# Reading a minibinder's interface with ARL8B

The binder covers a surface of ADP-ribosylation factor-like protein 8B (ARL8B) that spans its greasy N-terminal helix, its C-terminal helix and nearby strands and loops.

Target sequence: MLALISRLLDWFRSLFWKEEMELTLVGLQYSGKTTFVNVIASGQFSEDMIPTVGFNMRKVTKGNVTIKIWDIGGQPRFRSMWERYCRGVNAIVYMIDAADREKIEASRNELHNLLDKPQLQGIPVLVLGNKRDLPNALDEKQLIEKMELSAIQDREICCYSISCKEKDNIDITLQWLIQHSKSRRS

Starting 66-residue minibinder: LSEERYRRMSPLMRRMMRLFLYVGRRMLSPEERERILERGADAYDVNPKAGIAVMIFYLEQILANQ

The predicted pose of the binder on its target:
């Protein structure tokens, strides 16, 4: 029964005109970037995700919107790729492990270094603090403060606290992403 | 979810909500189903495409948990 419903959903998706939204997903290793893509794509969570080596591109379709996601590796050796893959996208999504307080300063520094690049000026940014299900995770107010997001005034910036494990606030994240989608570029 | 809000939605959104209620009837409490419908309706009010996408996300979540 449920397998037939899944096949019907796939058929509905194939019938719709698609708008595209392109985003680049960056953040330090182990922040949950690839886990987030899997939750968005299929609703499945896996705790055993390995950090991305280099980059992956995924297309995720929700109704008549296709979200093209560049999932860029978060280890130091891949951070030089972040600017290149952020050029010309509709939004940058920045992942933070909100429960790993020792890495918040490094995460802040990498975000600000990225957004200082002239080629990325004006691109909207969504900051996601993952792992809100953990008791010591920073909430949205604390993330805004510790990441110094109020200092970023040259673009739209938004911050949500989410949990990929419990799928908390994934729906408002989708809402934000789709609200920033564009018709296909002419 | 009020009947007035529901009636003002597109036929596609209404069909997605009915499919969600059918699929989720044995796996989600009435309170959980209503909460999800409210979040889908809130997203729909911001952008109809977002409302549809949120409902699809929750349908996929139910199917993934089978």
């Amino acid at each position: 029964m449920l397998a037939l419903i899944s096949r019907l959903l796939d058929w509905f998706r194939s019938l719709f005109w698609k708008e595209e939204m392109e985003l680049t997903l960056v953040g330090l290793q182990y922040s949950g970037k690839t886990t987030f893509v899997n939750v968005i794509a299929s609703g499945q969570f896996s705790e055993d995700m390995i950090p991305t080596v280099g980059f992956n591109m995924r297309k995720v379709t929700k109704g008549n919107v296709t979200i093209k996601i560049w999932d860029i590796g978060g280890q130091p050796r891949f951070r030089s790729m972040w600017e290149r893959y952020c050029r010309g996208v509709n939004a940058i999504v920045y992942m933070i492990d909100a429960a790993d307080r020792e890495k918040i300063e490094a995460s802040r520094n990498e975000l600000h270094n990225l957004l200082d690049k002239p080629q990325l000026q004006g691109i909207p940014v969504l900051v996601l603090g993952n792992k809100r299900d953990l008791p010591n995770a920073l909430d949205e107010k604390q993330l805004i403060e510790k990441m110094e997001l109020s200092a970023i005034q040259d673009r739209e910036i938004c911050c949500y606290s989410i949990s990929c494990k419990e799928k908390d606030n994934i729906d408002i994240t989708l809402q934000w992403l789709i609200q920033h989608s564009k018709s296909r570029r002419s | 979810l009020s009947e007035e809000r529901y009636r003002r939605m597109s036929p596609l959104m209404r069909r997605m909500m009915r499919l969600f209620l059918y699929v989720g009837r044995r796996m989600l409490s009435p309170e959980e189903r209503e909460r999800i419908l409210e979040r889908g309706a809130d997203a729909y009010d911001v952008n109809p495409k977002a409302g549809i996408a949120v409902m699809i996300f929750y349908l996929e979540q139910i199917l993934a948990n089978q």

Every structure and outcome here is a computational prediction, with no binding measured. Each design changes the parent, meaning the best binder so far, and is compared with it.

## The tail and helix 4

What does Q66→R do at the binder's tip, where glutamine rests on target L2?

Result: Predicted affinity falls, and the model cannot place the binder reliably. A charge may suit this greasy neighbour poorly.

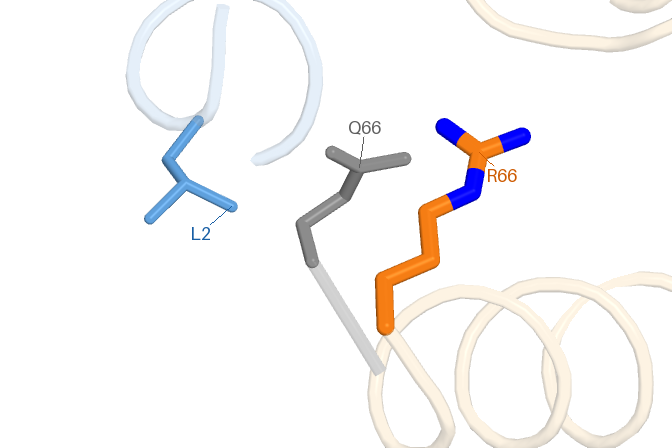
Q66→R beside target L2, with the old side chain gray, the new one orange and target residues blue. Dashes in these pictures mark polar contacts in a single prediction; only those that persist from model to model count as bonds in the text.

What about Q66→K together with Y58→R? Q66 touches target L2, while Y58, in helix 4, packs against and hydrogen-bonds to target D171.

Result: Predicted affinity falls, leaving no trustworthy pose. Arginine could in principle pair with D171, but it gives up the ring; either change may be responsible.

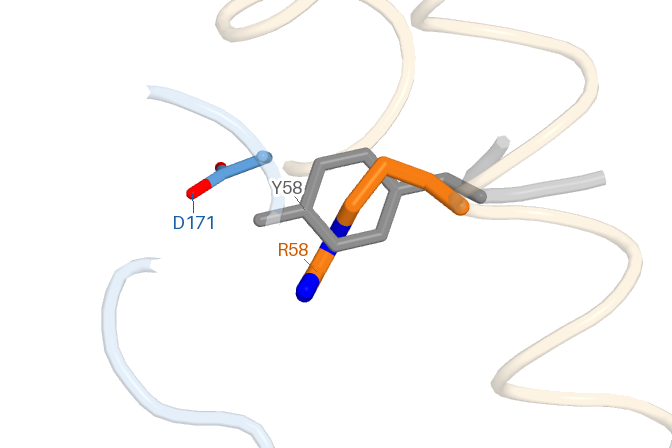
Y58→R beside target D171.

How does the binder take A43→H with F57→W? A43, in helix 3, lies against target Q175, and F57, in helix 4, against target I170 and L174.

Result: The pair lowers predicted affinity, and the placement becomes uncertain. Both side chains grow, so crowding is plausible, but this design cannot say where.

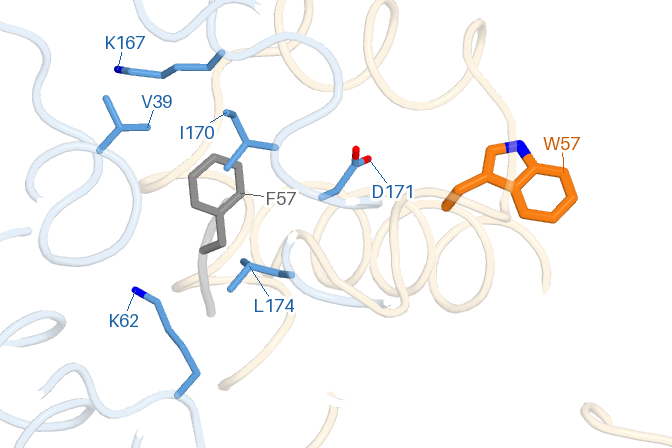
F57→W laid onto the parent's pose, among target V39, K167, I170 and L174.

What happens when Q66→L puts a hydrocarbon where glutamine meets target L2?

Result: Predicted affinity holds about level, and the parent stays. Leucine keeps the L2 contact, while binder Y22 loses target M1. The tip seems to accept a neutral side chain without rewarding extra greasiness.

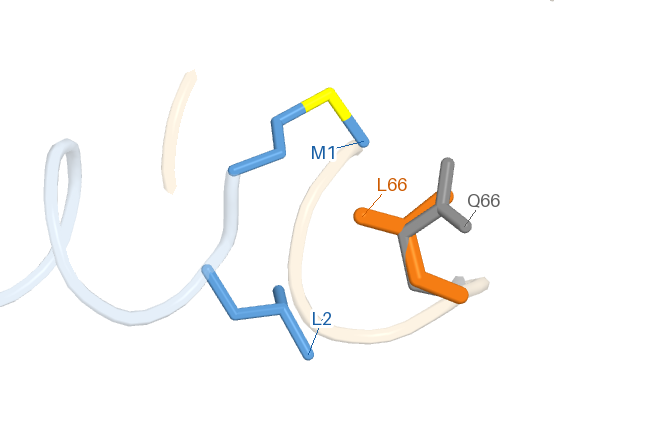
Q66→L near target M1 and L2.

## Facing the target's C-terminal helix

What follows from M27→Q and A50→Q? M27, in helix 2, has no steady target contact; A50, in helix 4, sits against target Q175 and I178.

Result: Predicted affinity falls, with no dependable pose. Glutamine may be too long for the space at 50, though losing the methionine could also disturb the binder's fold.

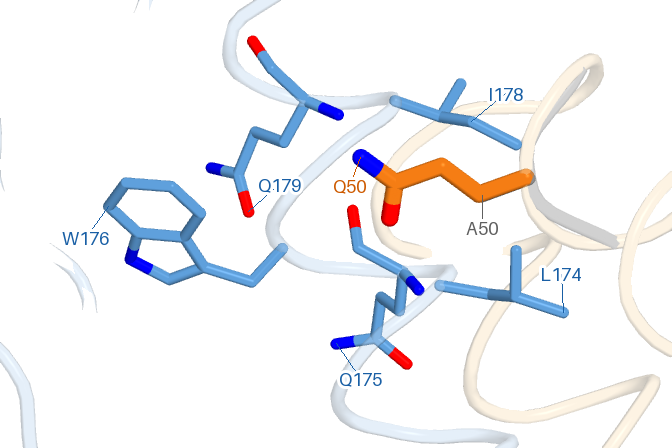
A50→Q laid onto the parent's pose, near target L174, Q175, I178 and Q179.

In helix 3, V46 packs against target Q175 and Q179. What does V46→K do?

Result: Predicted affinity rises, and this design becomes the parent. Lysine only grazes the two glutamines, so contacts do not explain the gain. It may simply suit a polar edge better than valine.

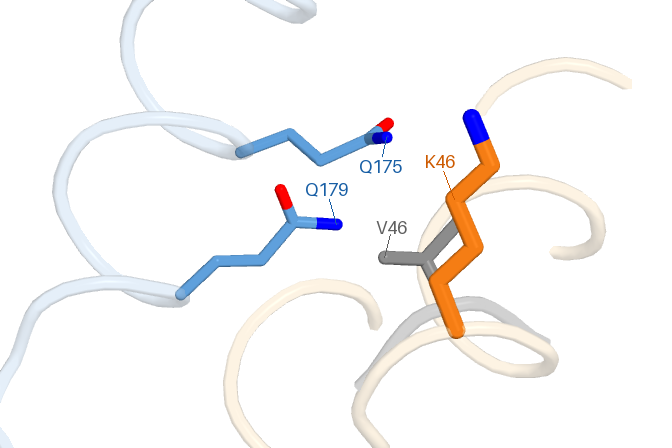
V46→K beside target Q175 and Q179.

One turn away, what does A43→D do to the alanine's contact with target Q175?

Result: Predicted affinity falls sharply, and no clear binding arrangement emerges. Aspartate adds bulk and a negative charge near target D171. Since the histidine design also lost ground, tight space is a reasonable guess.

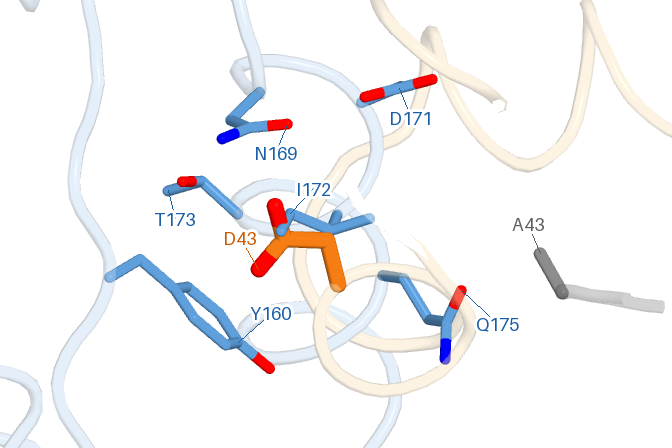
A43→D laid onto the parent's pose, near target D171, I172 and Q175.

What about R39→H with K49→R? R39, in helix 3, forms a salt bridge with target D171 and a hydrogen bond with target N169. K49, in helix 4, pairs with target E19 and touches target N64 and V65.

Result: The fall in predicted affinity is large, and the pose is unreliable. Histidine is shorter than arginine and mostly uncharged, so it probably forfeits the D171 bridge, although K49→R may contribute too.

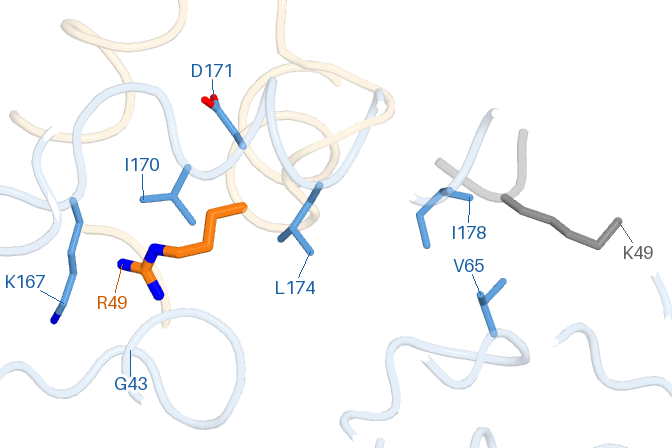
K49→R laid onto the parent's pose, with target V65, D171, L174 and I178.

N47, in the loop before helix 4, only brushes target I178 and Q179. How does N47→Y fare?

Result: Predicted affinity falls steeply, and the model finds no convincing placement. Such light contacts explain little; perhaps asparagine helps shape the turn, or a ring lacks room.

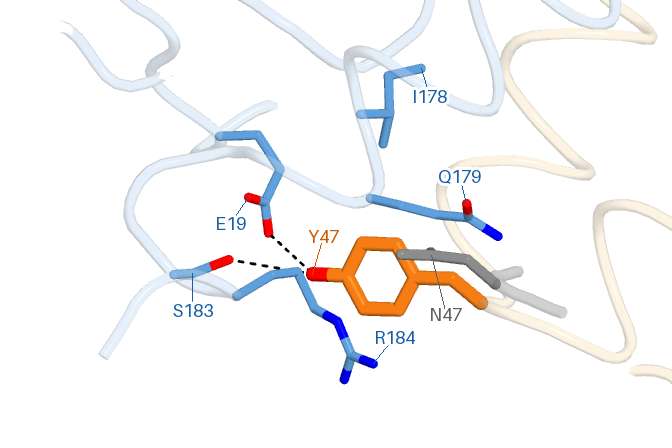
N47→Y near target E19, I178 and Q179.

## Along the target's N-terminal helix

L63, in helix 4, packs against target L2 and I5. What does L63→K do there?

Result: Predicted affinity rises, so K63 is carried forward. Lysine keeps both contacts and adds a hydrogen bond to target S6. Binder L19 and Y22 also gain target L4, and binder I62 gains target I5. Lysine's hydrocarbon stem probably stands in for leucine while its amine reaches the serine.

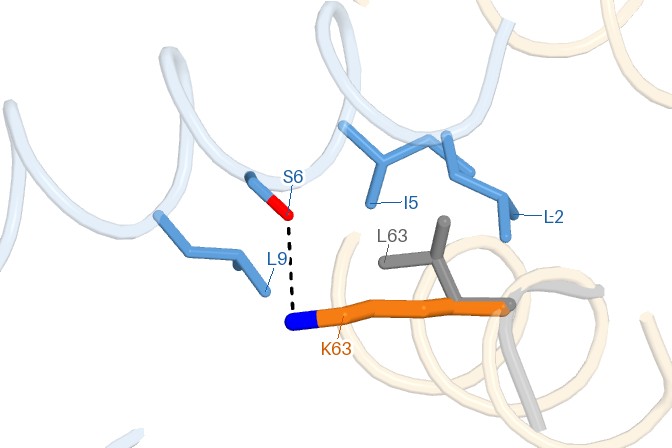
L63→K among target L2, I5, S6 and L9.

In helix 2, L19 now rests on target L4. What comes of L19→S?

Result: Predicted affinity falls a long way. Serine touches target L8 instead, and other contacts shift. Binder L12 trades target F12 for L15, binder M16 trades target L8 for W11, binder R15 gains target W11, and binder K49 loses target V65. Leucine probably helps hold the two helices in register.

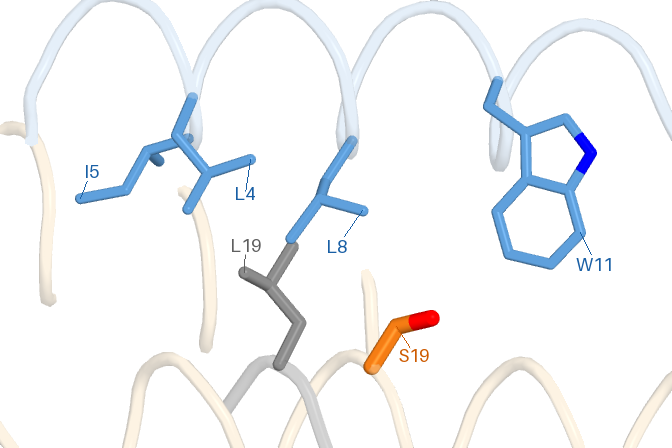
L19→S near target L4, I5, L8 and W11.

## Across both target helices

What if L19→R, at the contact with target L4, comes with N47→W, at the light contact with target I178 and Q179?

Result: Predicted affinity falls heavily, with no credible pose. Neither change is isolated, but both echo earlier losses: a polar residue at 19 and a ring at 47.

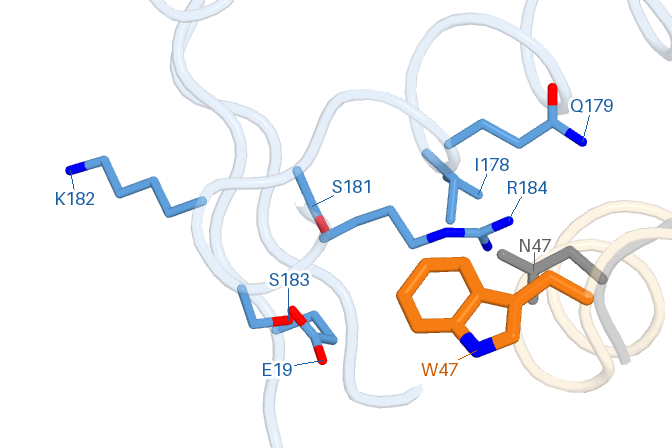
N47→W near target I178, Q179 and K182.

Within helix 4, how do V54→H and K63→Y fare? V54 packs against target D171; K63 lies on target L2 and I5 and hydrogen-bonds to target S6.

Result: There is a large fall in predicted affinity, and the placement is doubtful. Histidine may crowd D171, or tyrosine may fail to reproduce lysine's bond to S6.

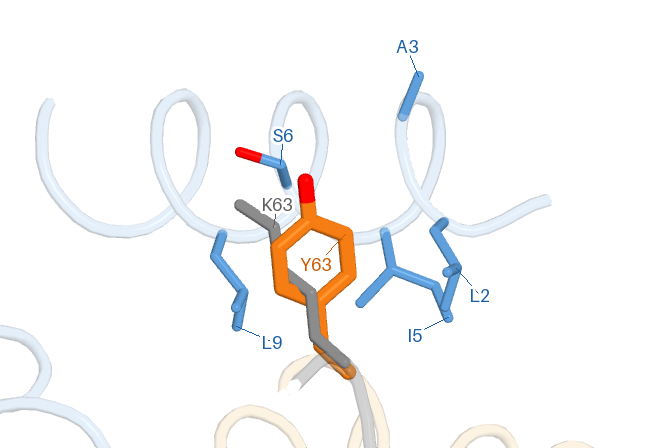
K63→Y among target L2, I5, S6 and L9.

What do F57→A and E60→R do together? F57 covers target I170 and L174, while E60, also in helix 4, touches target L9 and forms a salt bridge with target K62.

Result: Predicted affinity falls sharply, and the model settles on no firm pose. Alanine likely leaves a hollow, and arginine would face a like charge. Their shares cannot be separated.

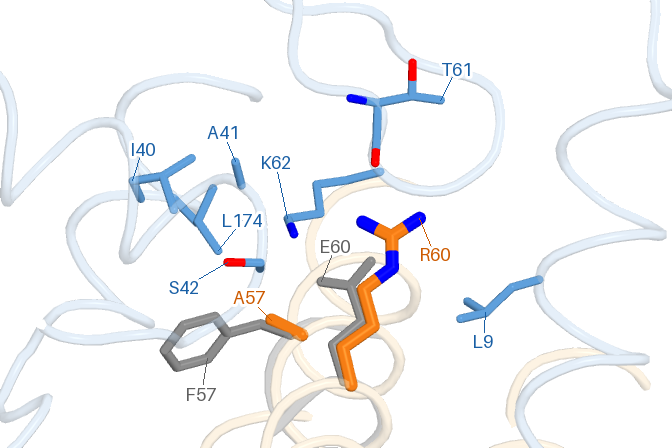
F57→A and E60→R laid onto the parent's pose, near target L9, S42, K62 and L174.

With K63 in the parent, what does N47→Y do where asparagine skims target I178 and Q179?

Result: Once again predicted affinity falls steeply and the pose is uncertain. Every ring tried here accompanies a large loss, suggesting that this loop needs a small residue.

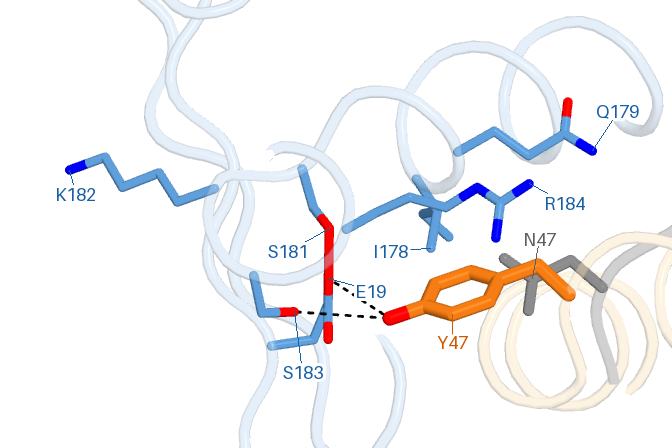
N47→Y near target I178, Q179, K182 and S183.

What about F57→W with A64→L, both in helix 4? F57 packs against target I170 and L174, and A64 scarcely reaches target S42.

Result: Predicted affinity rises, and both changes are kept. W57 retains the old contacts, adds target I40 and K167, and hydrogen-bonds to the backbone of target V39. L64 packs against target S42, to which binder E60 and Q61 now both hydrogen-bond.

Tryptophan offers a larger ring and a hydrogen-bond donor, but neither change can claim the gain alone. Its fit here suggests that A43→H caused the earlier pair's loss, although the parents differ.

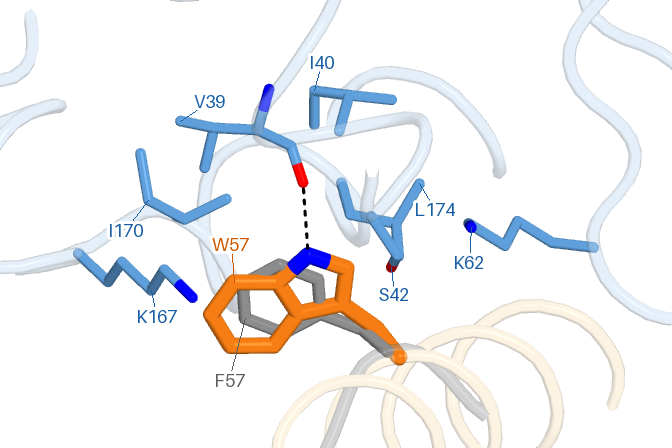
F57→W among target V39, I40, K167, I170 and L174.

## The whole interface

The best design carries V46→K, F57→W, L63→K and A64→L. Its predicted affinity is far above the starting binder's, and its interface is modelled with confidence.

Best sequence: LSEERYRRMSPLMRRMMRLFLYVGRRMLSPEERERILERGADAYDKNPKAGIAVMIWYLEQIKLNQ

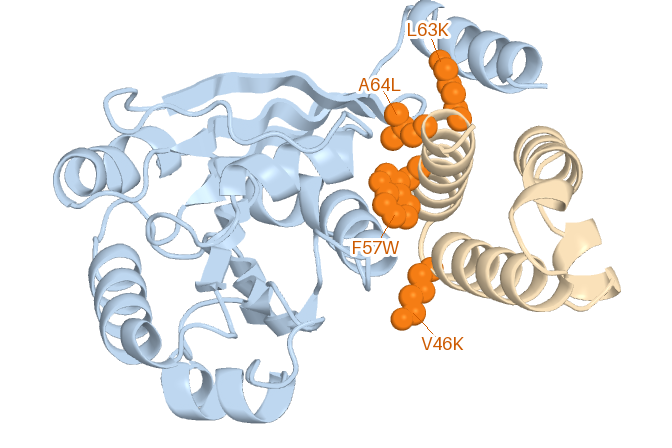
The whole complex, target pale blue and binder pale orange, with side chains that differ from the start as orange spheres.

Along the target's N-terminal helix, the predictions favor hydrophobic cover from binder L12, M16, L19, V23, L59 and I62. At binder position 63, they favor lysine, which packs while reaching target S6. Over target I170 and L174, they favor a large aromatic at 57, with tryptophan accompanied by leucine at 64.

Charge pairs surround this packing: binder R39 with target D171, binder K49 with target E19, and binder E60 with target K62. Binder Y58 adds a hydrogen bond to D171. These look worth keeping, though each was changed only alongside another residue.

Facing the target's C-terminal helix, the predictions favor lysine at binder position 46 and small residues at 43 and, less certainly, 50 and 54. They disfavor rings at 47, polar replacements for binder L19 and a positive charge at 66.